Researcher: How does a helical binder cover a surface where exposed hydrophobic side chains lie among acidic ones, and backbone groups in loops need hydrogen-bond partners? That is the problem at this site on a protein-tyrosine-phosphatase from unclassified Elusimicrobiota.

The target sequence, possibly one domain of the protein, is MSFARRVLFVCTGNVCRSAMAEQLLRRLAAVRGLGLETRSCGTAAESYFEVPPVVSRLLASRGVPPFAHTARLVTRESLRWADLVLAMTAAHVEHLVEKYPEFGDKVRLLREQAGFGEQDVADPMGRPDEAFAACLSSIEESIEALIRNGFMPPAPEMR

The starting binder, a 65-residue minibinder, is SRRRRRRRRRLRHILNKARFLIRYFGYNLKLIIKNGGSIKDVIKLLKEVKIGVAKVIKMLKEALQ

Predicted complex (target, then binder):
Amino acid sequence: MSFARRVLFVCTGNVCRSAMAEQLLRRLAAVRGLGLETRSCGTAAESYFEVPPVVSRLLASRGVPPFAHTARLVTRESLRWADLVLAMTAAHVEHLVEKYPEFGDKVRLLREQAGFGEQDVADPMGRPDEAFAACLSSIEESIEALIRNGFMPPAPEMR
Amino acid sequence: SRRRRRRRRRLRHILNKARFLIRYFGYNLKLIIKNGGSIKDVIKLLKEVKIGVAKVIKMLKEALQ
Repeated sequence: MSFARRVLFVCTGNVCRSAMAEQLLRRLAAVRGLGLETRSCGTAAESYFEVPPVVSRLLASRGVPPFAHTARLVTRESLRWADLVLAMTAAHVEHLVEKYPEFGDKVRLLREQAGFGEQDVADPMGRPDEAFAACLSSIEESIEALIRNGFMPPAPEMR
Repeated sequence: SRRRRRRRRRLRHILNKARFLIRYFGYNLKLIIKNGGSIKDVIKLLKEVKIGVAKVIKMLKEALQ
């Protein structure tokens, strides 16, 4: 089993959850000298979607410098590029596996892959700033766990 | 059946996109109001709504085929 070097984050719109994850991991990889590449996309992204200002502010508080971002729809090519695909919710995982079964082996739920069990990262869009902050904290916790564990899946215990 | 299960998942996906669009547009409208946004900001948002609605309608039409 090879270690992941290309990580793709997936949410719905590619302007909140997966953009946060991409930018945070990219920053941490640069600062810590991790040999990782990261991208993000959305199951329903449109190119005119814009990253909410609150997302940029929260990422700045984590040391992420200003960044350019274009919302991108998930494609077969993006899935092929990735060694590991980390989706924000179980519904995203189901959608990706149904539409792209040939890549199902690399698609995982972010929180579960990070060792927190089968948990979703809920969509903060349209909710108060506190929901965006909580979302980023959950993603940060998950990414920190994945960095410590080398992006290894949780050990199967109950089989 | 497998065909009926696939049709339900396709519709769920389209509805999830529609839900996200509603939330996205609502967030941006609130932002325009909060920041004292211009007529140009409102026009831009309405153009985006038009694009988003057209896309969802197209997806629904394709799902009927």

Modeller: All the structures and binding effects here are computed, and none is a laboratory measurement. Each mutant is compared with the current lead, initially the starting binder.

Researcher: What happens with Y24N and F25M? On the binder's first helix, Tyr24 packs against target Phe49 and Met125 and hydrogen-bonds to the Glu50 backbone, while Phe25 grazes target Tyr48.

Modeller: The pair brings a large predicted loss. Asn24 hardly reaches the target, Met25 has no lasting contact, and binder Lys44 loses its salt bridge to target Glu50. Asparagine is probably too short to replace the ring, though either mutation could contribute.

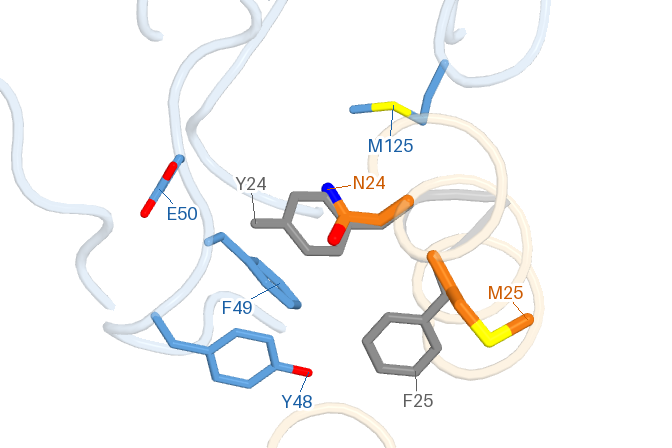
Y24N and F25M near target Tyr48, Phe49, Glu50 and Met125, with old side chains gray, new ones orange and target residues blue. The close-ups each come from a single predicted structure, whose polar contacts are dashed; the text follows the consensus of the predictions, so the two can differ.

Researcher: And K17E, F25Y and Y27F? Binder Lys17 pairs with target Glu46 and bonds to the Ala44 backbone. Binder Phe25 skims the target, and Tyr27 rests on target Pro52, Pro53 and Met125.

Modeller: This mutant ranks worse. Tyr25 hydrogen-bonds to target Tyr48, but Glu17 loses both polar links and Phe27 leaves target Pro53. An acid facing an acidic loop is one plausible cause.

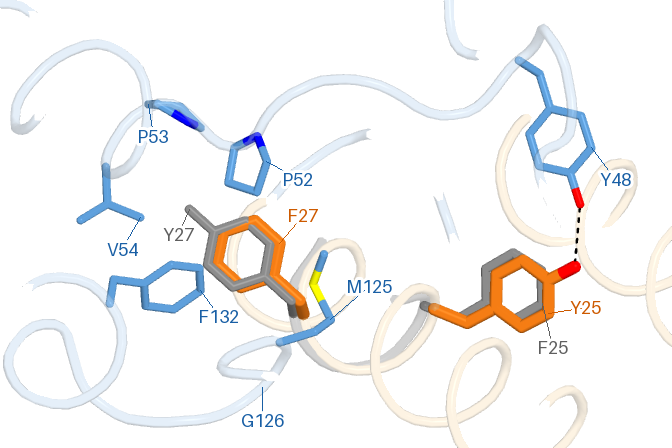
Y27F and F25Y with target Tyr48, Pro52, Pro53 and Met125.

Researcher: Y24F removes the hydroxyl from the ring that bonds to target Glu50. What if it comes with G52D, at a second-helix glycine that brushes target Tyr48?

Modeller: Predicted affinity is lower. Phe24 loses the backbone bond and trades target Met125 for Tyr48. Binder Asp52 bonds to that tyrosine but sits near target Glu46, so repulsion may add to the cost.

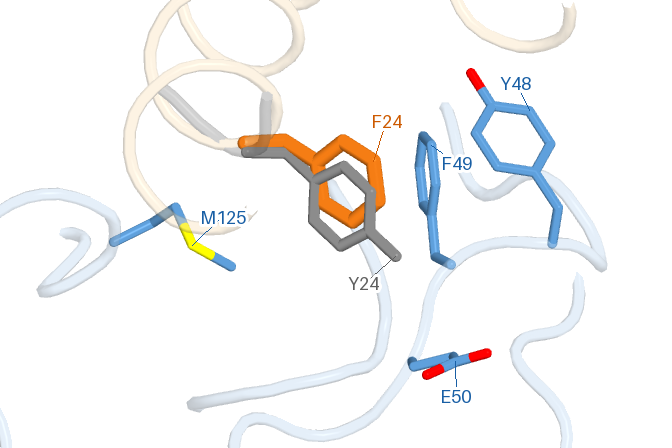
Y24F beside target Tyr48, Phe49, Glu50 and Met125.

Researcher: Suppose Y24F comes with G52A, adding just a methyl at that glycine?

Modeller: That is also expected to hurt. Phe24 keeps the tyrosine's packing and Ala52 only grazes the target, yet the backbone bond and binder Lys44's salt bridge, both to target Glu50, disappear. The shared result points to the hydroxyl, although Y24F never appears alone.

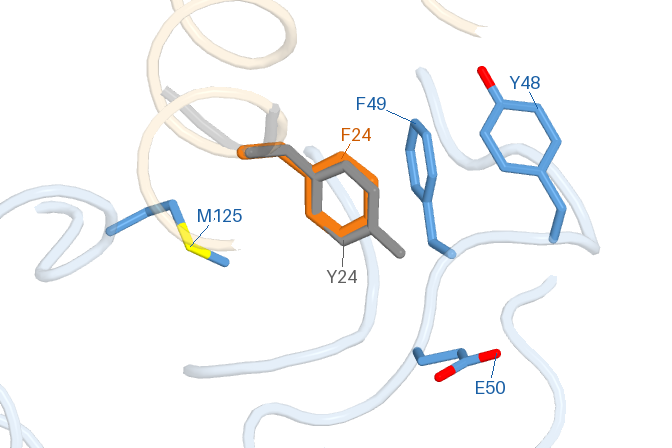
Y24F among target Tyr48, Phe49, Glu50 and Met125.

Researcher: What about K17V and R23W? Binder Lys17 engages target Ala44 and Glu46, and Arg23 pairs with target Asp123 while lying against Met125.

Modeller: Predicted affinity is essentially unchanged. Both salt bridges go, but Val17 still touches target Ala44 and Trp23 spreads over target Asp123, Met125 and Gly126. The added packing may offset the lost charges.

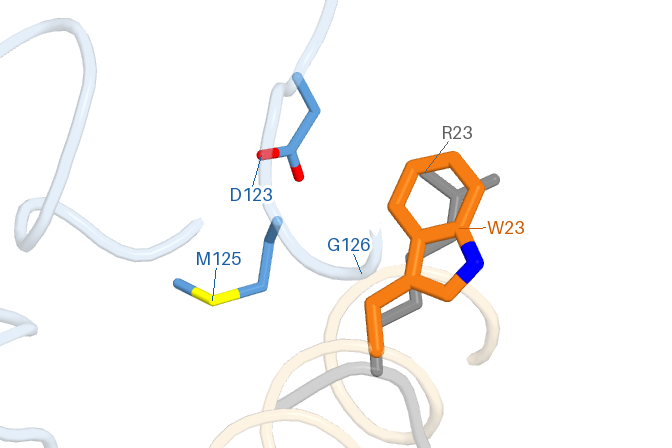
R23W with target Asp123, Met125 and Gly126.

Researcher: How do Y27D and L31I fare? Binder Tyr27 covers target Pro52, Pro53 and Met125, and Leu31 meets the same Pro53.

Modeller: They are predicted to weaken binding greatly. Ile31 keeps its contact, while Asp27 bonds to the target's Gly126 backbone and leaves both prolines. A short, charged side chain probably suits this nonpolar patch poorly.

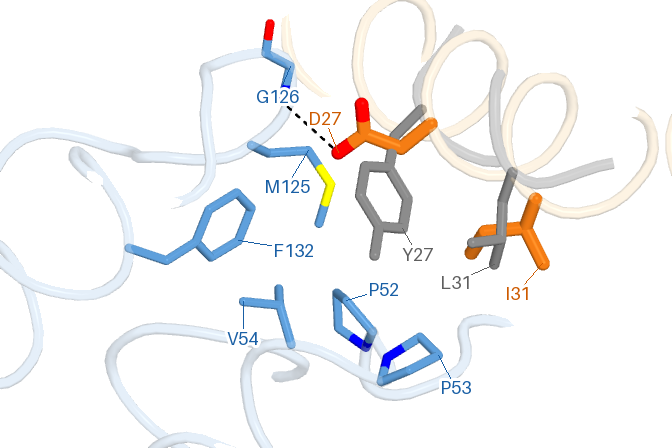
Y27D and L31I near target Pro52, Pro53, Met125 and Gly126.

Researcher: And F20H with K30H? Binder Phe20 nestles among target Thr12, Gly13, Phe49 and Met125, while Lys30 just brushes target Gly126.

Modeller: The mutant ranks far worse. His20 keeps those neighbours and adds a hydrogen bond to target Asp123, and His30 makes no stable contact. The contacts alone don't explain the drop, though burying a smaller, more polar ring may be costly.

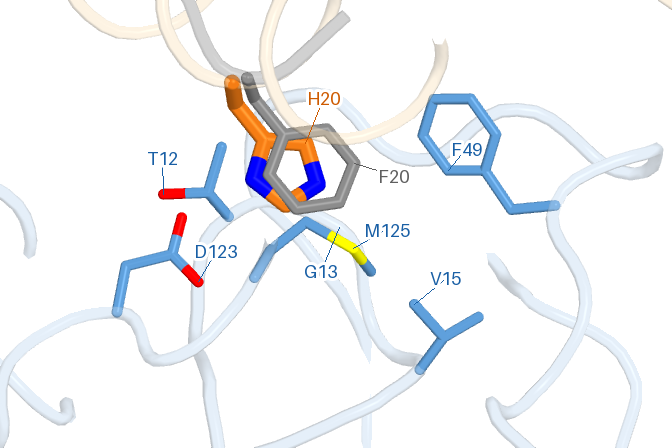
F20H among target Thr12, Gly13, Phe49, Asp123 and Met125.

Researcher: K17L, R23L and Y27V put aliphatic groups where the binder pairs with target Glu46 and Asp123 and covers the prolines. What follows?

Modeller: A large predicted loss. Both salt bridges vanish, Leu17 holds only target Ala44, and Leu23 and Val27 hold only target Met125. Since losing those bridges was tolerated with Trp23, reduced coverage by the smaller side chains is a likely factor.

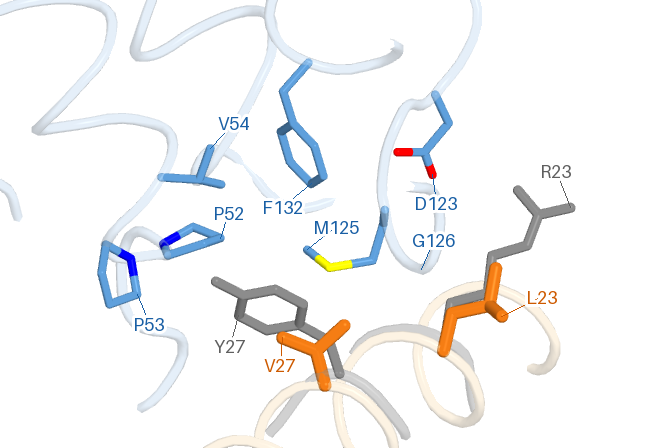
Y27V and R23L with target Pro52, Pro53, Asp123 and Met125.

Researcher: Consider R6K, K17E and G52V. Binder Arg6 pairs with target Glu98, Lys17 pairs with target Glu46, and Gly52 skims target Tyr48.

Modeller: Predicted affinity is much lower. Lys6 keeps its bridge and Val52 adds little contact. Glu17 bonds to target Thr43 but loses the Glu46 pairing, and binder Lys44 lets go of target Glu50. The charge reversal is again a suspect, without being isolated.

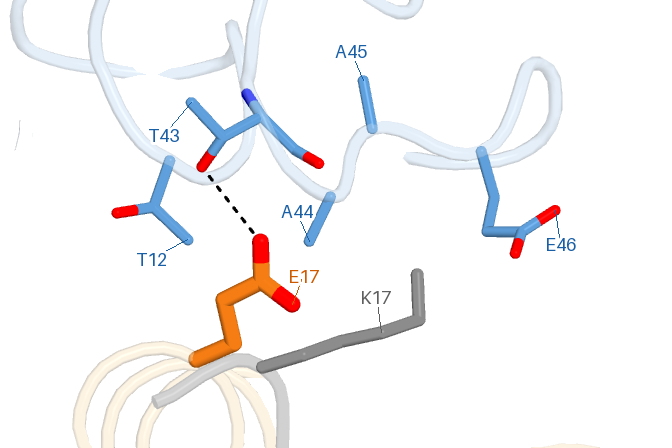
K17E beside target Thr12, Thr43, Ala44 and Glu46.

Researcher: What of L21M and F25W? Binder Leu21 leans on target Phe49, and Phe25 lightly touches target Tyr48.

Modeller: The mutant ranks about level with the current lead. Met21 and Trp25 make much the same contacts as before, suggesting some latitude for hydrophobic replacements here.

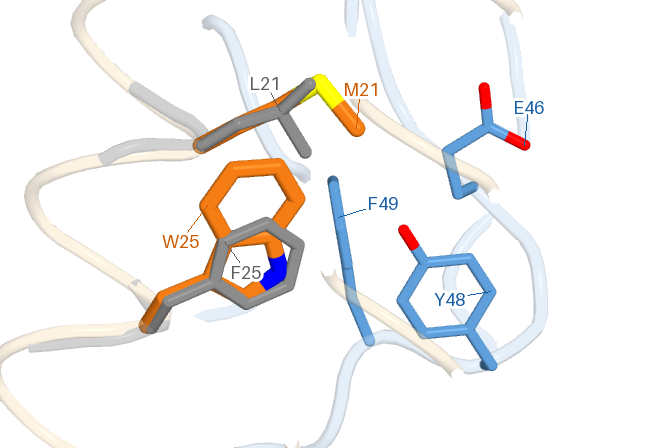
L21M and F25W near target Glu46, Tyr48 and Phe49.

Researcher: And L21H with Y24H? Both original side chains lie against target Phe49, and the tyrosine also reaches target Met125 and Glu50.

Modeller: These are expected to hurt badly. His21 adds contacts, including a hydrogen bond to target Tyr48, but His24 reaches neither Met125 nor the Glu50 backbone. Two polar rings probably make a poor cover for the target's phenylalanine.

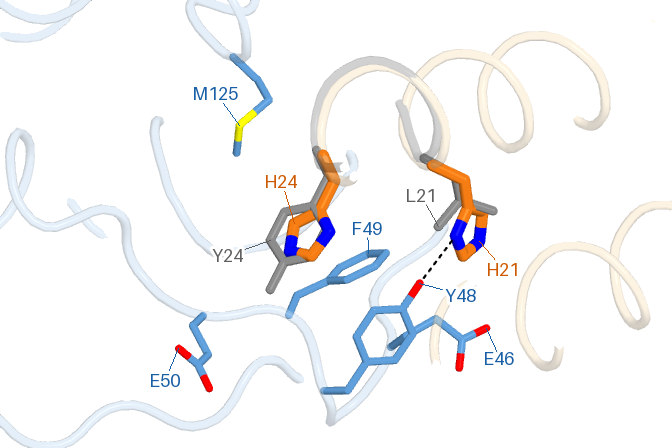
Y24H and L21H with target Tyr48, Phe49, Glu50 and Met125.

Researcher: What do F20L and R23Q do? Binder Phe20 sits between target Thr12, Gly13, Phe49 and Met125, and Arg23 pairs with target Asp123.

Modeller: They are predicted to weaken binding sharply. Leu20 gains target Ala44 but loses Met125, which binder Tyr24 also leaves, and Gln23 forms no salt bridge. Leucine may fill this space too poorly, though the lost charge could matter too.

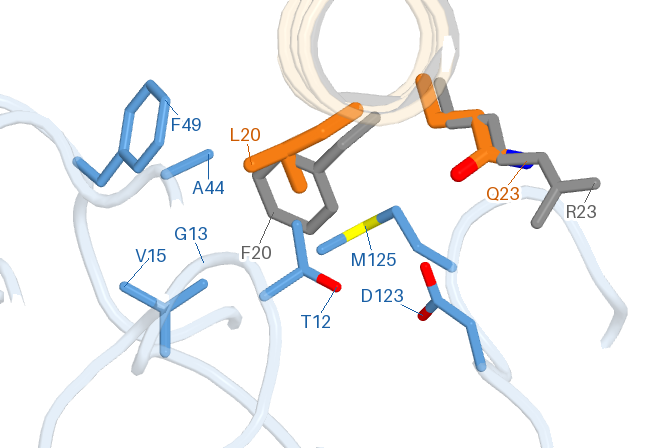
F20L and R23Q near target Thr12, Gly13, Phe49, Asp123 and Met125.

Researcher: How about F20W, in that same space, with E48H? Binder Glu48, on the second helix, packs against target Tyr48, bonds to it through the backbone, and lies near target Glu50.

Modeller: This is a predicted gain, and the mutant becomes the current lead. Trp20 keeps the phenylalanine's contacts, reaches target Val15 and hydrogen-bonds to Asp123. Binder His48 still packs on target Tyr48, without the backbone bond but also without a like charge near Glu50. Fuller packing and reduced repulsion could both help. His20 also bonded to target Asp123, so that bond alone seems insufficient.

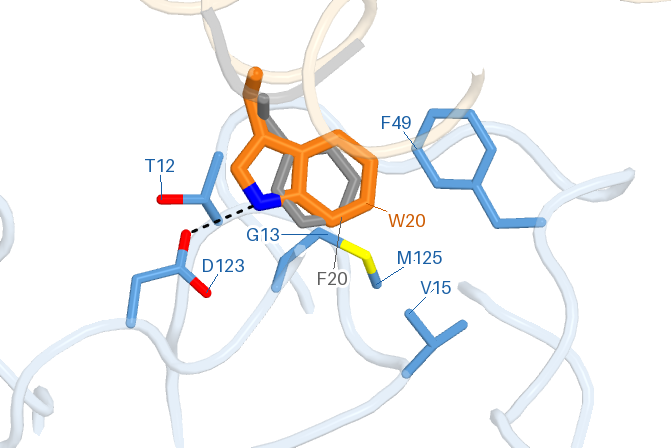
F20W among target Thr12, Gly13, Val15, Phe49, Asp123 and Met125.

Researcher: On that background, what about Y24W and K55Y? Binder Tyr24 retains its packing and its bond to target Glu50, and Lys55 now pairs with target Glu46.

Modeller: Predicted affinity falls steeply. Trp24 packs against target Tyr48, Phe49 and Met125 but lacks the backbone bond, and Tyr55 scarcely meets Glu46. Extra bulk apparently cannot replace these two polar links.

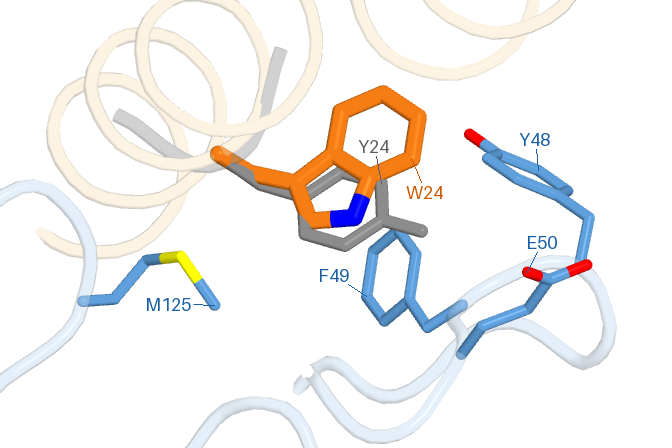
Y24W beside target Tyr48, Phe49, Glu50 and Met125.

Researcher: And R9E, R23L and Y24H? Binder Arg9 and Arg23 pair with target Glu98 and Asp123, respectively, and Tyr24 bonds to the target's Glu50 backbone.

Modeller: The mutant ranks much worse. All three links go. Glu9 bonds to target His95 but sits between Glu94 and Glu98, Leu23 touches only target Met125, and His24 again misses that methionine. Repulsion and poorer coverage may combine.

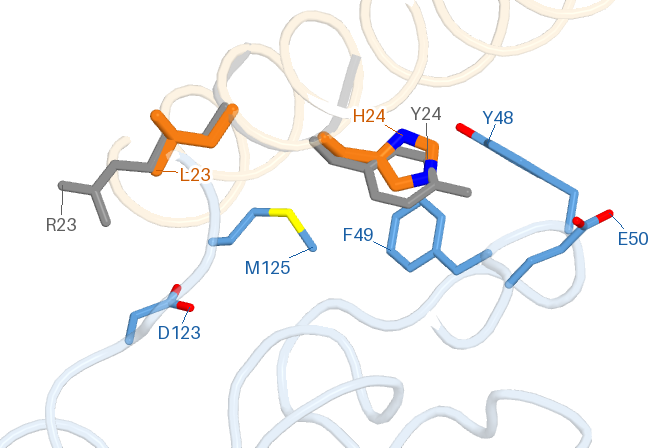
Y24H and R23L with target Phe49, Glu50, Asp123 and Met125.

Researcher: What happens with N16R, A18V and I51L? Binder Asn16 and Ala18 have no lasting target contact, and Ile51 packs against target Tyr48.

Modeller: They are predicted to strengthen binding, and all three join the current lead. Arg16 pairs with target Glu94, Val18 stays out of contact, and Leu51 keeps its packing. Binder His13 and Gly52 gain hydrogen bonds to target Thr43 and Tyr48, respectively, while Arg9 loses its bridge. The new charge pair is a plausible contributor, but the credit cannot be divided.

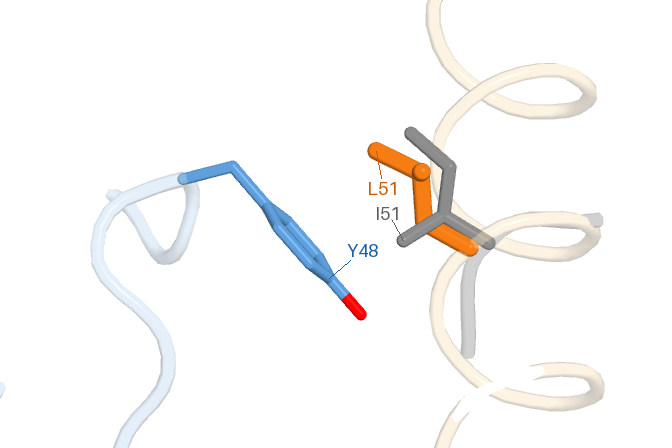
I51L beside target Tyr48.

Researcher: What about R10K, G52S and K55S? Binder Arg10 makes no stable contact, Gly52 bonds through its backbone to target Tyr48, and Lys55 rests against target Glu46.

Modeller: There is no clear predicted change. Lys10 stays out of contact, and Ser52 and Ser55 add hydrogen bonds to target Tyr48 and Glu46. Binder Lys17 loses its backbone bond and Phe25 and Leu31 their packing, which may cancel any benefit.

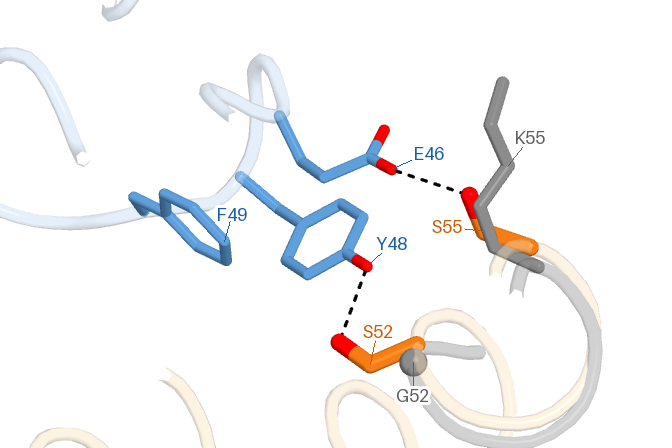
G52S and K55S near target Glu46, Tyr48 and Phe49.

Researcher: And the same G52S and K55S with S38T, in a binder loop without lasting target contact?

Modeller: It too ranks about the same. Thr38 stays clear, and the same contacts are gained and lost, suggesting that the serines are roughly neutral as a pair.

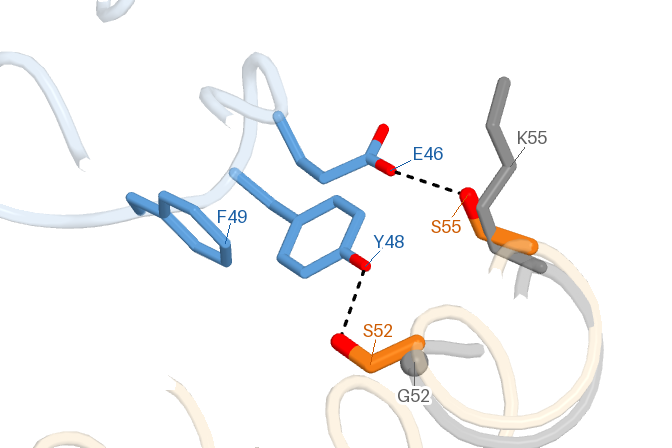
G52S and K55S with target Glu46, Tyr48 and Phe49.

Researcher: Which design ranks best overall?

Modeller: The one carrying N16R, A18V, F20W, E48H and I51L. It ranks better than the start, and its interface is predicted with confidence.

Its sequence is SRRRRRRRRRLRHILRKVRWLIRYFGYNLKLIIKNGGSIKDVIKLLKHVKLGVAKVIKMLKEALQ

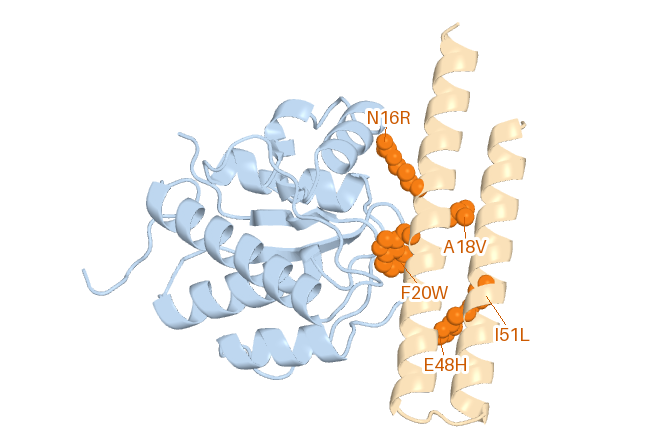
The final complex, with the target pale blue, the binder pale orange and side chains that differ from the start as orange spheres.

Researcher: So what does this target want from a binder?

Modeller: The predictions favor three aromatic side chains on the binder's first helix. Position 20 suits tryptophan, reaching target Val15 and Asp123. Position 24 suits tyrosine, which covers target Phe49 and Met125 while bonding to the Glu50 backbone; every mutant replacing it ranks worse. Position 27 suits tyrosine over target Pro52 and Met125.

Around them, the predictions favor hydrophobic residues at binder positions 21, 25, 31 and 51, and basic ones at 16, 17 and 44, facing target Glu94, Glu46 and Glu50. Binder position 23 accepts arginine or tryptophan, and histidine suits position 48. They disfavor acids beside the target's glutamates, smaller or more polar replacements for the three aromatics, and hydrogen bonds gained at the expense of packing. Because the mutations come in groups, each single-position preference remains an inference.